User: The target is a cyclophilin-like fold protein from Streptomyces.

Target sequence: MKVALRVGDTTTQATLTDNATARAFATTLPVTVEMSDMLERELYGALPEPLPVAEKNRQTDYQAGQLVYWPPGPGLAVYYKHAGPPVPAPGMVVLGTIDGGLDAFTGHDGTAKVTIDRTG

Starting binder: SERLRRAIAAERAEFKRVLATNIEIAEQIGDPELANELLAEGRLTVHNVANAATLEEKLEILREARRELEEQQRELRRELREYRREHGL

The two are predicted to dock like this:
Amino acid sequence: MKVALRVGDTTTQATLTDNATARAFATTLPVTVEMSDMLERELYGALPEPLPVAEKNRQTDYQAGQLVYWPPGPGLAVYYKHAGPPVPAPGMVVLGTIDGGLDAFTGHDGTAKVTIDRTG
Amino acid sequence: SERLRRAIAAERAEFKRVLATNIEIAEQIGDPELANELLAEGRLTVHNVANAATLEEKLEILREARRELEEQQRELRRELREYRREHGL
């Protein structure tokens, strides 16, 4: 499944991972998340409701371009750079991979609204 | 409430700066578990600000978080000096 991420005047696309958390996330779309840049590596923001999580899918490793769900918030992160400390244990669930255009997520000094919706 | 929004923006920027500094120090003293805890606490602060009902509450949450991080930073800087002394740095 493909989704669009709109931030400011820029739209990028991501491909969702085939897992239960990503499928549940897709049912909540469209969603707008007010995100803050953290550590010059990610945009992070609060989700209104928790998503289902299989513990086997939680991981502490991440890659630039990943859209991830952080259960303790519950929160959503867009990683645009691999830098700084690893993800807090027991980790996050990868929801998808952004197909390109990661510069759209950089340079936000305040908060940035990221709207995510299905393509099509 | 324009003055409150500017104050919130300023406190958010300072909160993010002090958090990043504390995480960097934690990594320099070789304490990755503390760096992860700080990141997790920082994310929860973002969540609490988002969920706060009023601009005044958002501002107070950010101010408290920044003050706590500044107090922690003083201790971390002492630990960093001790770490460097022990390793001839």

Reply: Every structure and binding outcome discussed here is a computational prediction, not a measurement.

User: With the starting binder as the reference, what does H47→Y in helix 2 do?

Reply: Predicted affinity is much lower. Histidine lies against the target's A46 and G73 and hydrogen-bonds to the G73 backbone. Tyrosine touches target G73 and P74 without that bond, and binder A40 and L44 lose contacts too. The larger ring probably fits poorly beside this loop.

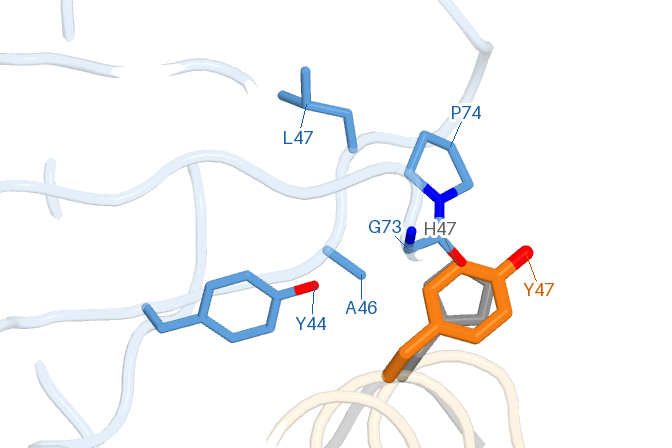
H47→Y, with the old side chain in gray, the new one in orange, and target residues including A46, G73 and P74 in blue. Each close-up shows one of several predicted models, with close polar atoms joined by dashes; some don't hold up in repeat predictions, and the text doesn't count them.

User: What about L44→I, on the same helix?

Reply: Computed binding is essentially unchanged, so leucine stays. Either side chain rests against target W70, which suggests that this hydrophobic contact tolerates a change in branching.

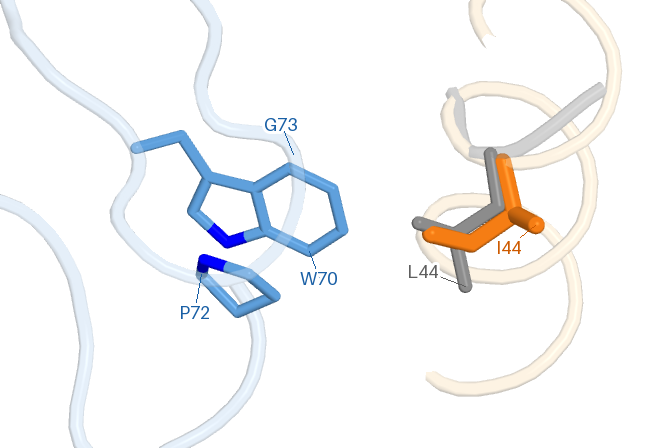
L44→I beside target W70, P72 and G73.

User: And G42→Y, also in helix 2?

Reply: This mutant comes out behind in the prediction. Glycine only grazes target M38, whereas tyrosine meets M38 and Y44 and hydrogen-bonds to the S36 backbone. However, binder A40 loses target W70 and P88, and binder R43 loses M38. The added bulk may disturb more useful packing than it supplies.

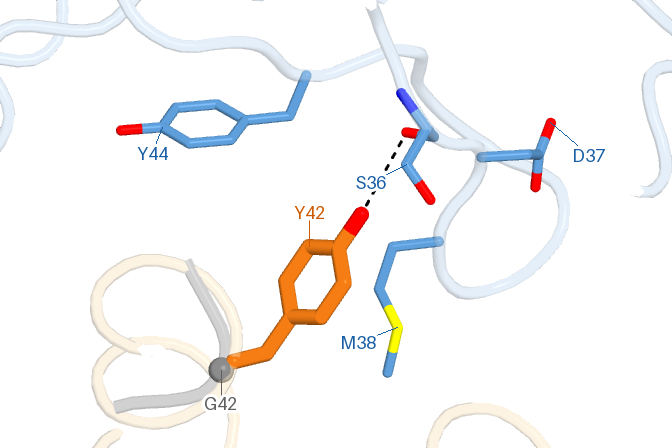
G42→Y with target S36, D37, M38 and Y44.

User: What happens with L39→A in the binder's helix 2?

Reply: Predicted affinity decreases sharply. Leucine reaches P88 in a target loop, while alanine merely brushes the target's L39, R41 and P85. A methyl group seems too short to cover the nonpolar proline ring. Binder K16 also loses its hydrogen bond to the target's D109 backbone.

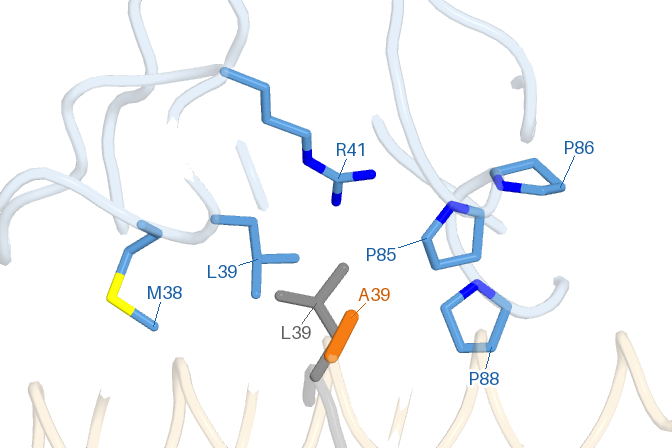
Binder L39→A among target residues including L39, R41, P85 and P88.

User: How does I23→Q in helix 1 fare?

Reply: It is predicted to bind worse. Glutamine touches the target's L39 and P85 just as isoleucine does, but a polar amide is probably a poorer partner for these nonpolar residues. Elsewhere, binder A40 parts from target P88, and binder R43 from target M38.

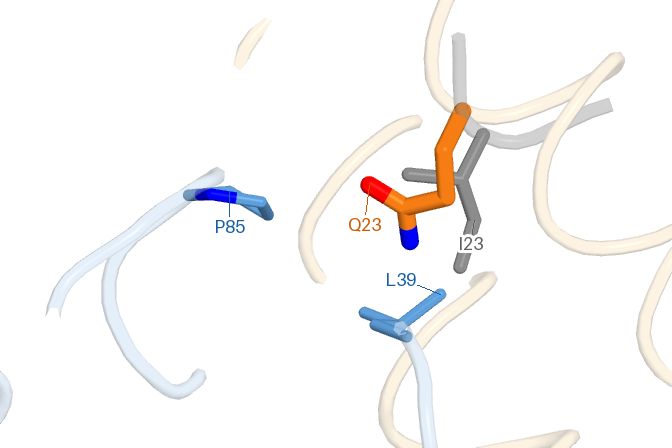
I23→Q next to target L39 and P85.

User: What does R43→T do in helix 2?

Reply: Computed binding goes down a long way. Arginine stretches across the target's M38, Y44 and W70, forming a salt bridge with E42 and a hydrogen bond with Y79. Threonine trades all this for a hydrogen bond to target R41, and the binder settles in a different position. A short side chain apparently cannot anchor the helix here.

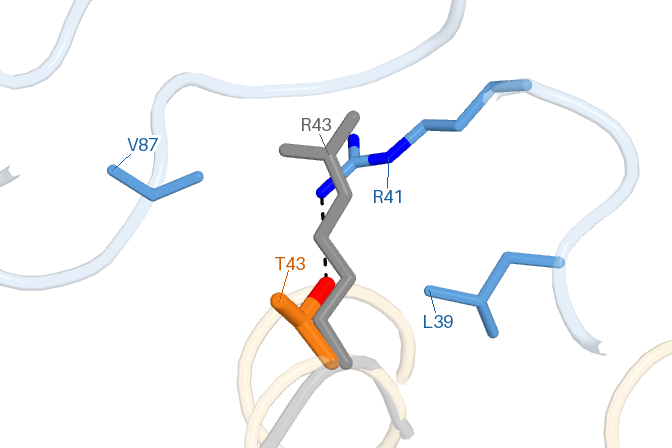
R43→T near target L39, R41 and V87, with the old binder laid onto the new pose.

User: And I23→F?

Reply: Predicted affinity is lower. Phenylalanine keeps isoleucine's contacts with target L39 and P85, yet binder A40 again loses target P88, and binder R43 loses M38. Since glutamine has similar effects, isoleucine's shape seems to matter, beyond its being hydrophobic.

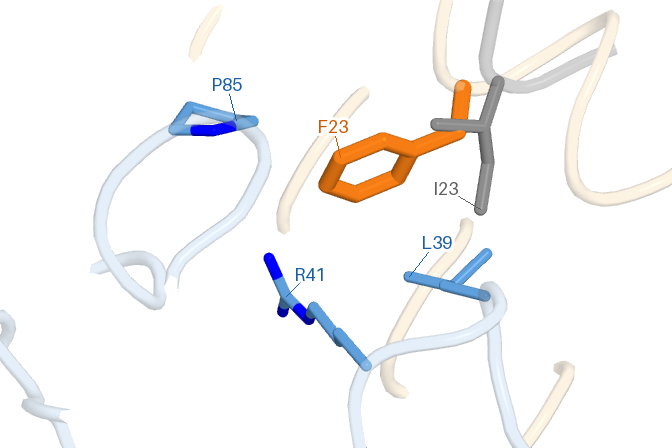
I23→F with target L39, R41 and P85.

User: What about R43→Y?

Reply: This mutant comes out ahead in the prediction and becomes the reference. Tyrosine keeps the contacts with target M38, Y44 and W70, adds P88, and replaces the E42 salt bridge with packing and a hydrogen bond. It also removes a positive charge from beside target R41. Both the ring's fit and the relief of repulsion may help. Binder N36 gains a hydrogen bond to the target's P86 backbone as well.

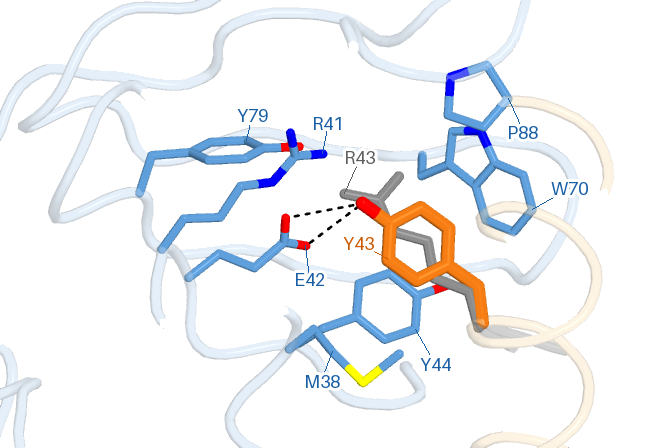
R43→Y amid target M38, R41, E42, Y44, W70, Y79 and P88.

User: With Y43 in place, what does A20→L in helix 1 do?

Reply: Predicted affinity stays about level, and alanine is kept. Alanine hardly reaches the target's L39, while leucine lies against both L39 and E40. Extra contact at this spot appears to add little.

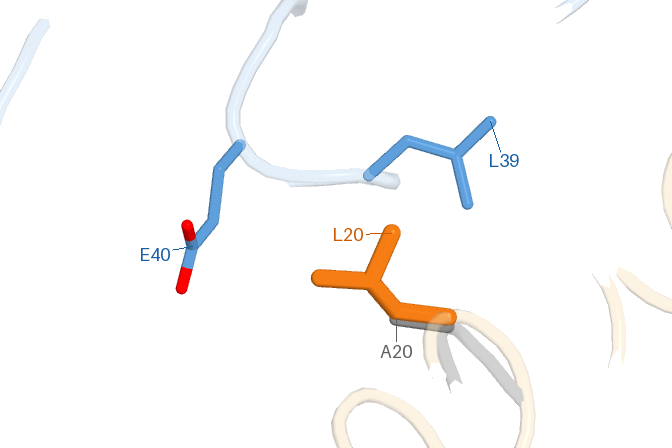
A20→L beside target L39 and E40.

User: How about H47→N?

Reply: Predicted affinity increases, so the reference now carries both Y43 and N47. In the Y43 design, histidine hydrogen-bonds to target Y44 and sits against Y44, A46, G73 and P74. Asparagine keeps the Y44 bond, still touches A46 and G73, and adds hydrogen bonds to the backbone of G73 and P74. Its compact amide seems well matched to the loop's exposed backbone.

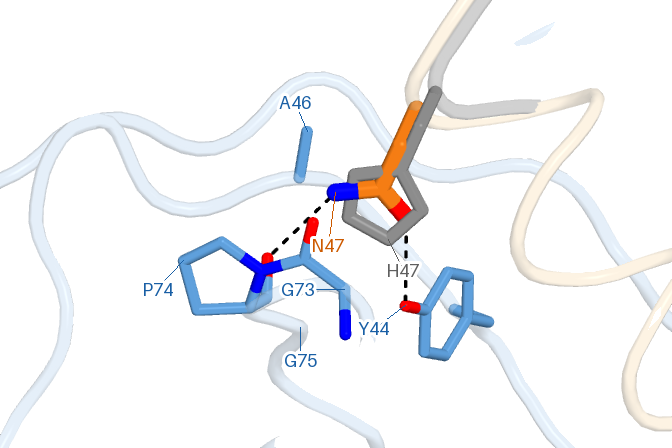
H47→N with target Y44, A46, G73, P74 and G75.

User: What happens with E27→L in helix 1?

Reply: The mutant is predicted to bind far worse. Glutamate only skims the target's G84 and P85. Leucine engages P86 and P88, and the binder shifts. New contacts form, but binder R12, K16 and I23 lose their respective holds on target T111, D109 and L39. The new hydrophobic patch may draw the binder into a less favorable arrangement.

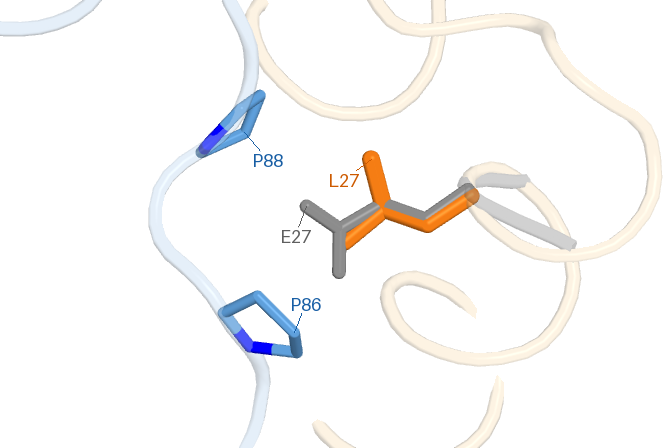
E27→L near target P86 and P88, with the old binder laid onto the new pose.

User: And A40→M in helix 2?

Reply: It comes out roughly even in the prediction and is not carried forward. Methionine touches target W70 and P88, as alanine already does, while binder Y43 loses its P88 contact. There seems to be room for a longer side chain, but no reward for it.

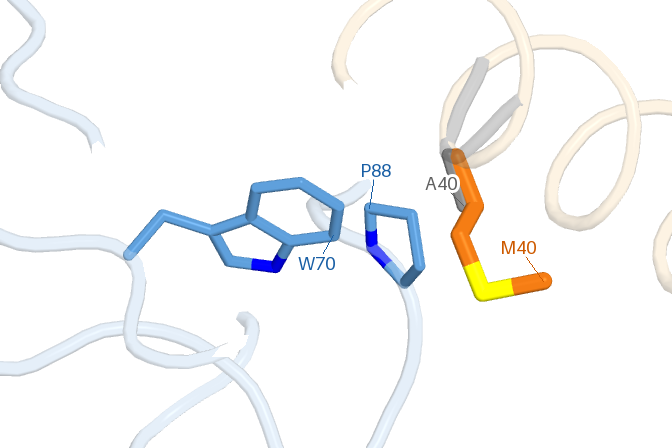
A40→M beside target W70 and P88.

User: What does G42→A do?

Reply: Computed binding hardly moves, so glycine remains. Both residues make only glancing contact with target M38, though binder A35 now meets target P85. A methyl group apparently fits without the disruption seen with tyrosine.

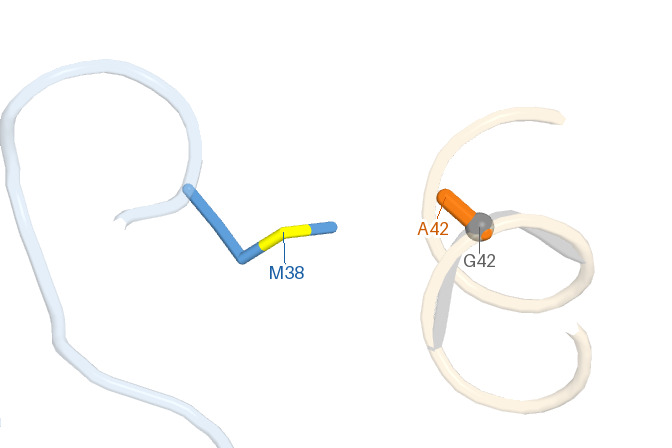
G42→A next to target M38.

User: How does L44→F fare?

Reply: Predicted affinity is about the same, and the reference keeps leucine. Phenylalanine retains the contact with target W70 and extends to P72. Together with the isoleucine mutant, this suggests that several hydrophobic shapes serve equally well here.

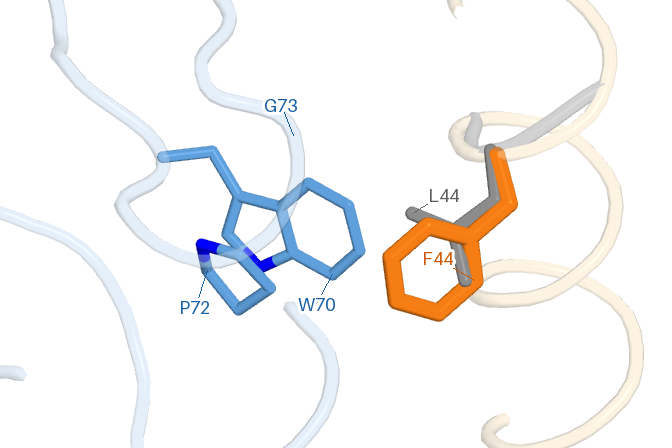
L44→F with target W70, P72 and G73.

User: What about Y43→V?

Reply: Computed binding goes down steeply. In the current reference, tyrosine contacts the target's M38, E42, Y44, W70 and P88 and hydrogen-bonds to E42 and Y79. Valine reaches only Y44, and binder K16 and N36 lose their bonds to the target backbone. Like threonine, it is short and branches next to the main chain, which probably leaves the site underfilled and suits a helix poorly.

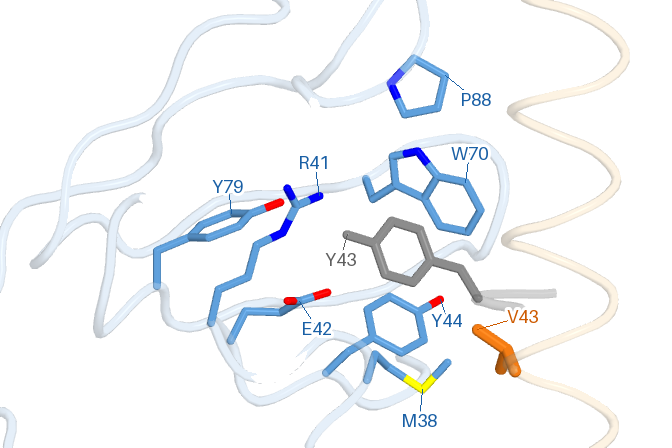
Y43→V among target residues including M38, E42, Y44, W70 and Y79.

User: And Y43→L?

Reply: This mutant is predicted to bind about as well as the reference, which keeps tyrosine. Leucine gives up the hydrogen bonds but still spans target M38, Y44 and W70. That suggests filling this hydrophobic site matters more than bonding to target E42 or Y79.

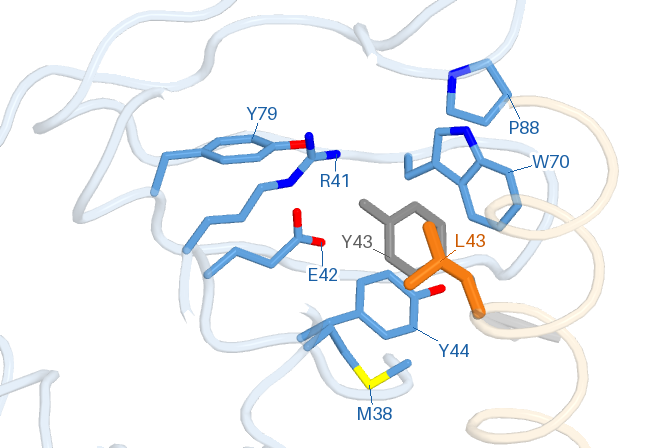
Y43→L with target residues including M38, E42, Y44 and W70.

User: What does Y43→N do?

Reply: Predicted affinity decreases. Asparagine touches target Y44 and W70 but lacks tyrosine's other contacts, including M38, and binder N36 loses its bond to the target's P86 backbone. Asparagine is shaped much like leucine, so its polarity and the missing M38 contact are plausible causes.

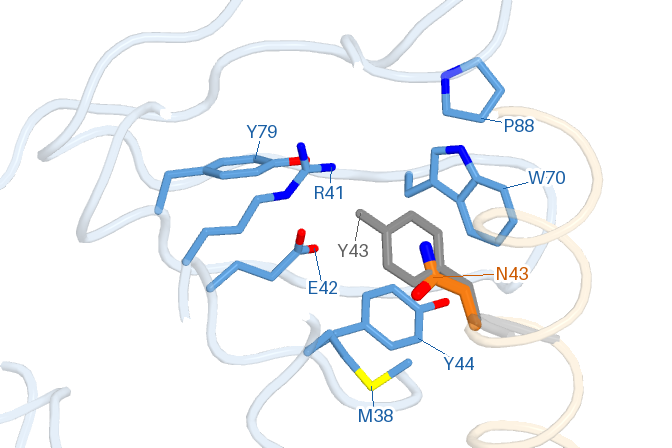
Y43→N amid target residues including M38, Y44, W70 and P88.

User: How about N47→M?

Reply: It comes out far behind in the prediction. Methionine still lies against target A46 and G73, but asparagine's hydrogen bonds to Y44 and the G73 and P74 backbone are gone. As with tyrosine at this position, contact without hydrogen bonding appears insufficient.

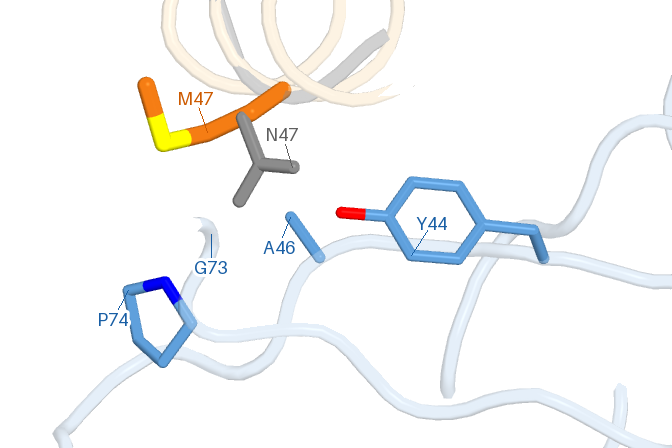
N47→M beside target Y44, A46, G73 and P74.

User: Which design is best overall?

Reply: The binder carrying the mutations R43→Y and H47→N, whose predicted affinity is much higher than that of the starting design.

Its sequence is: SERLRRAIAAERAEFKRVLATNIEIAEQIGDPELANELLAEGYLTVNNVANAATLEEKLEILREARRELEEQQRELRRELREYRREHGL

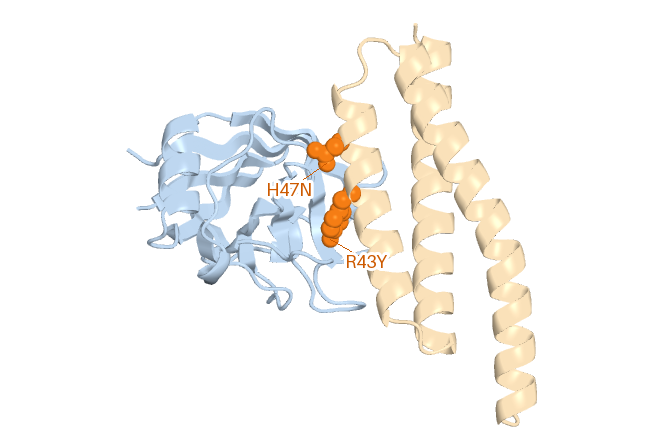
The whole final complex, with the target in pale blue, the binder in pale orange, and the changed side chains Y43 and N47 as orange spheres.

User: What does this target want from a binder?

Reply: The predictions favor an interface carried by binder positions 39, 43 and 47 in helix 2. At 43, they favor a sizable uncharged side chain, tyrosine or leucine, that spans target M38, Y44 and W70. At 47, they favor a compact hydrogen-bonding group, with asparagine the best of those tried, facing target Y44 and the backbone of G73 and P74. At 39, leucine supplies the reach to target P88.

In helix 1, isoleucine at 23 is preferred over glutamine or phenylalanine against target L39 and P85. Binder R12, K16, N36 and V46 also make contacts, but no mutation tests them. Position 44 accepts varied hydrophobic residues, and enlarging 20 or 40 brings no predicted gain.

The predictions argue against short or small polar residues at 43, tyrosine or methionine at 47, trimming 39 to alanine, a bulky ring at 42, and leucine in place of the glutamate at 27.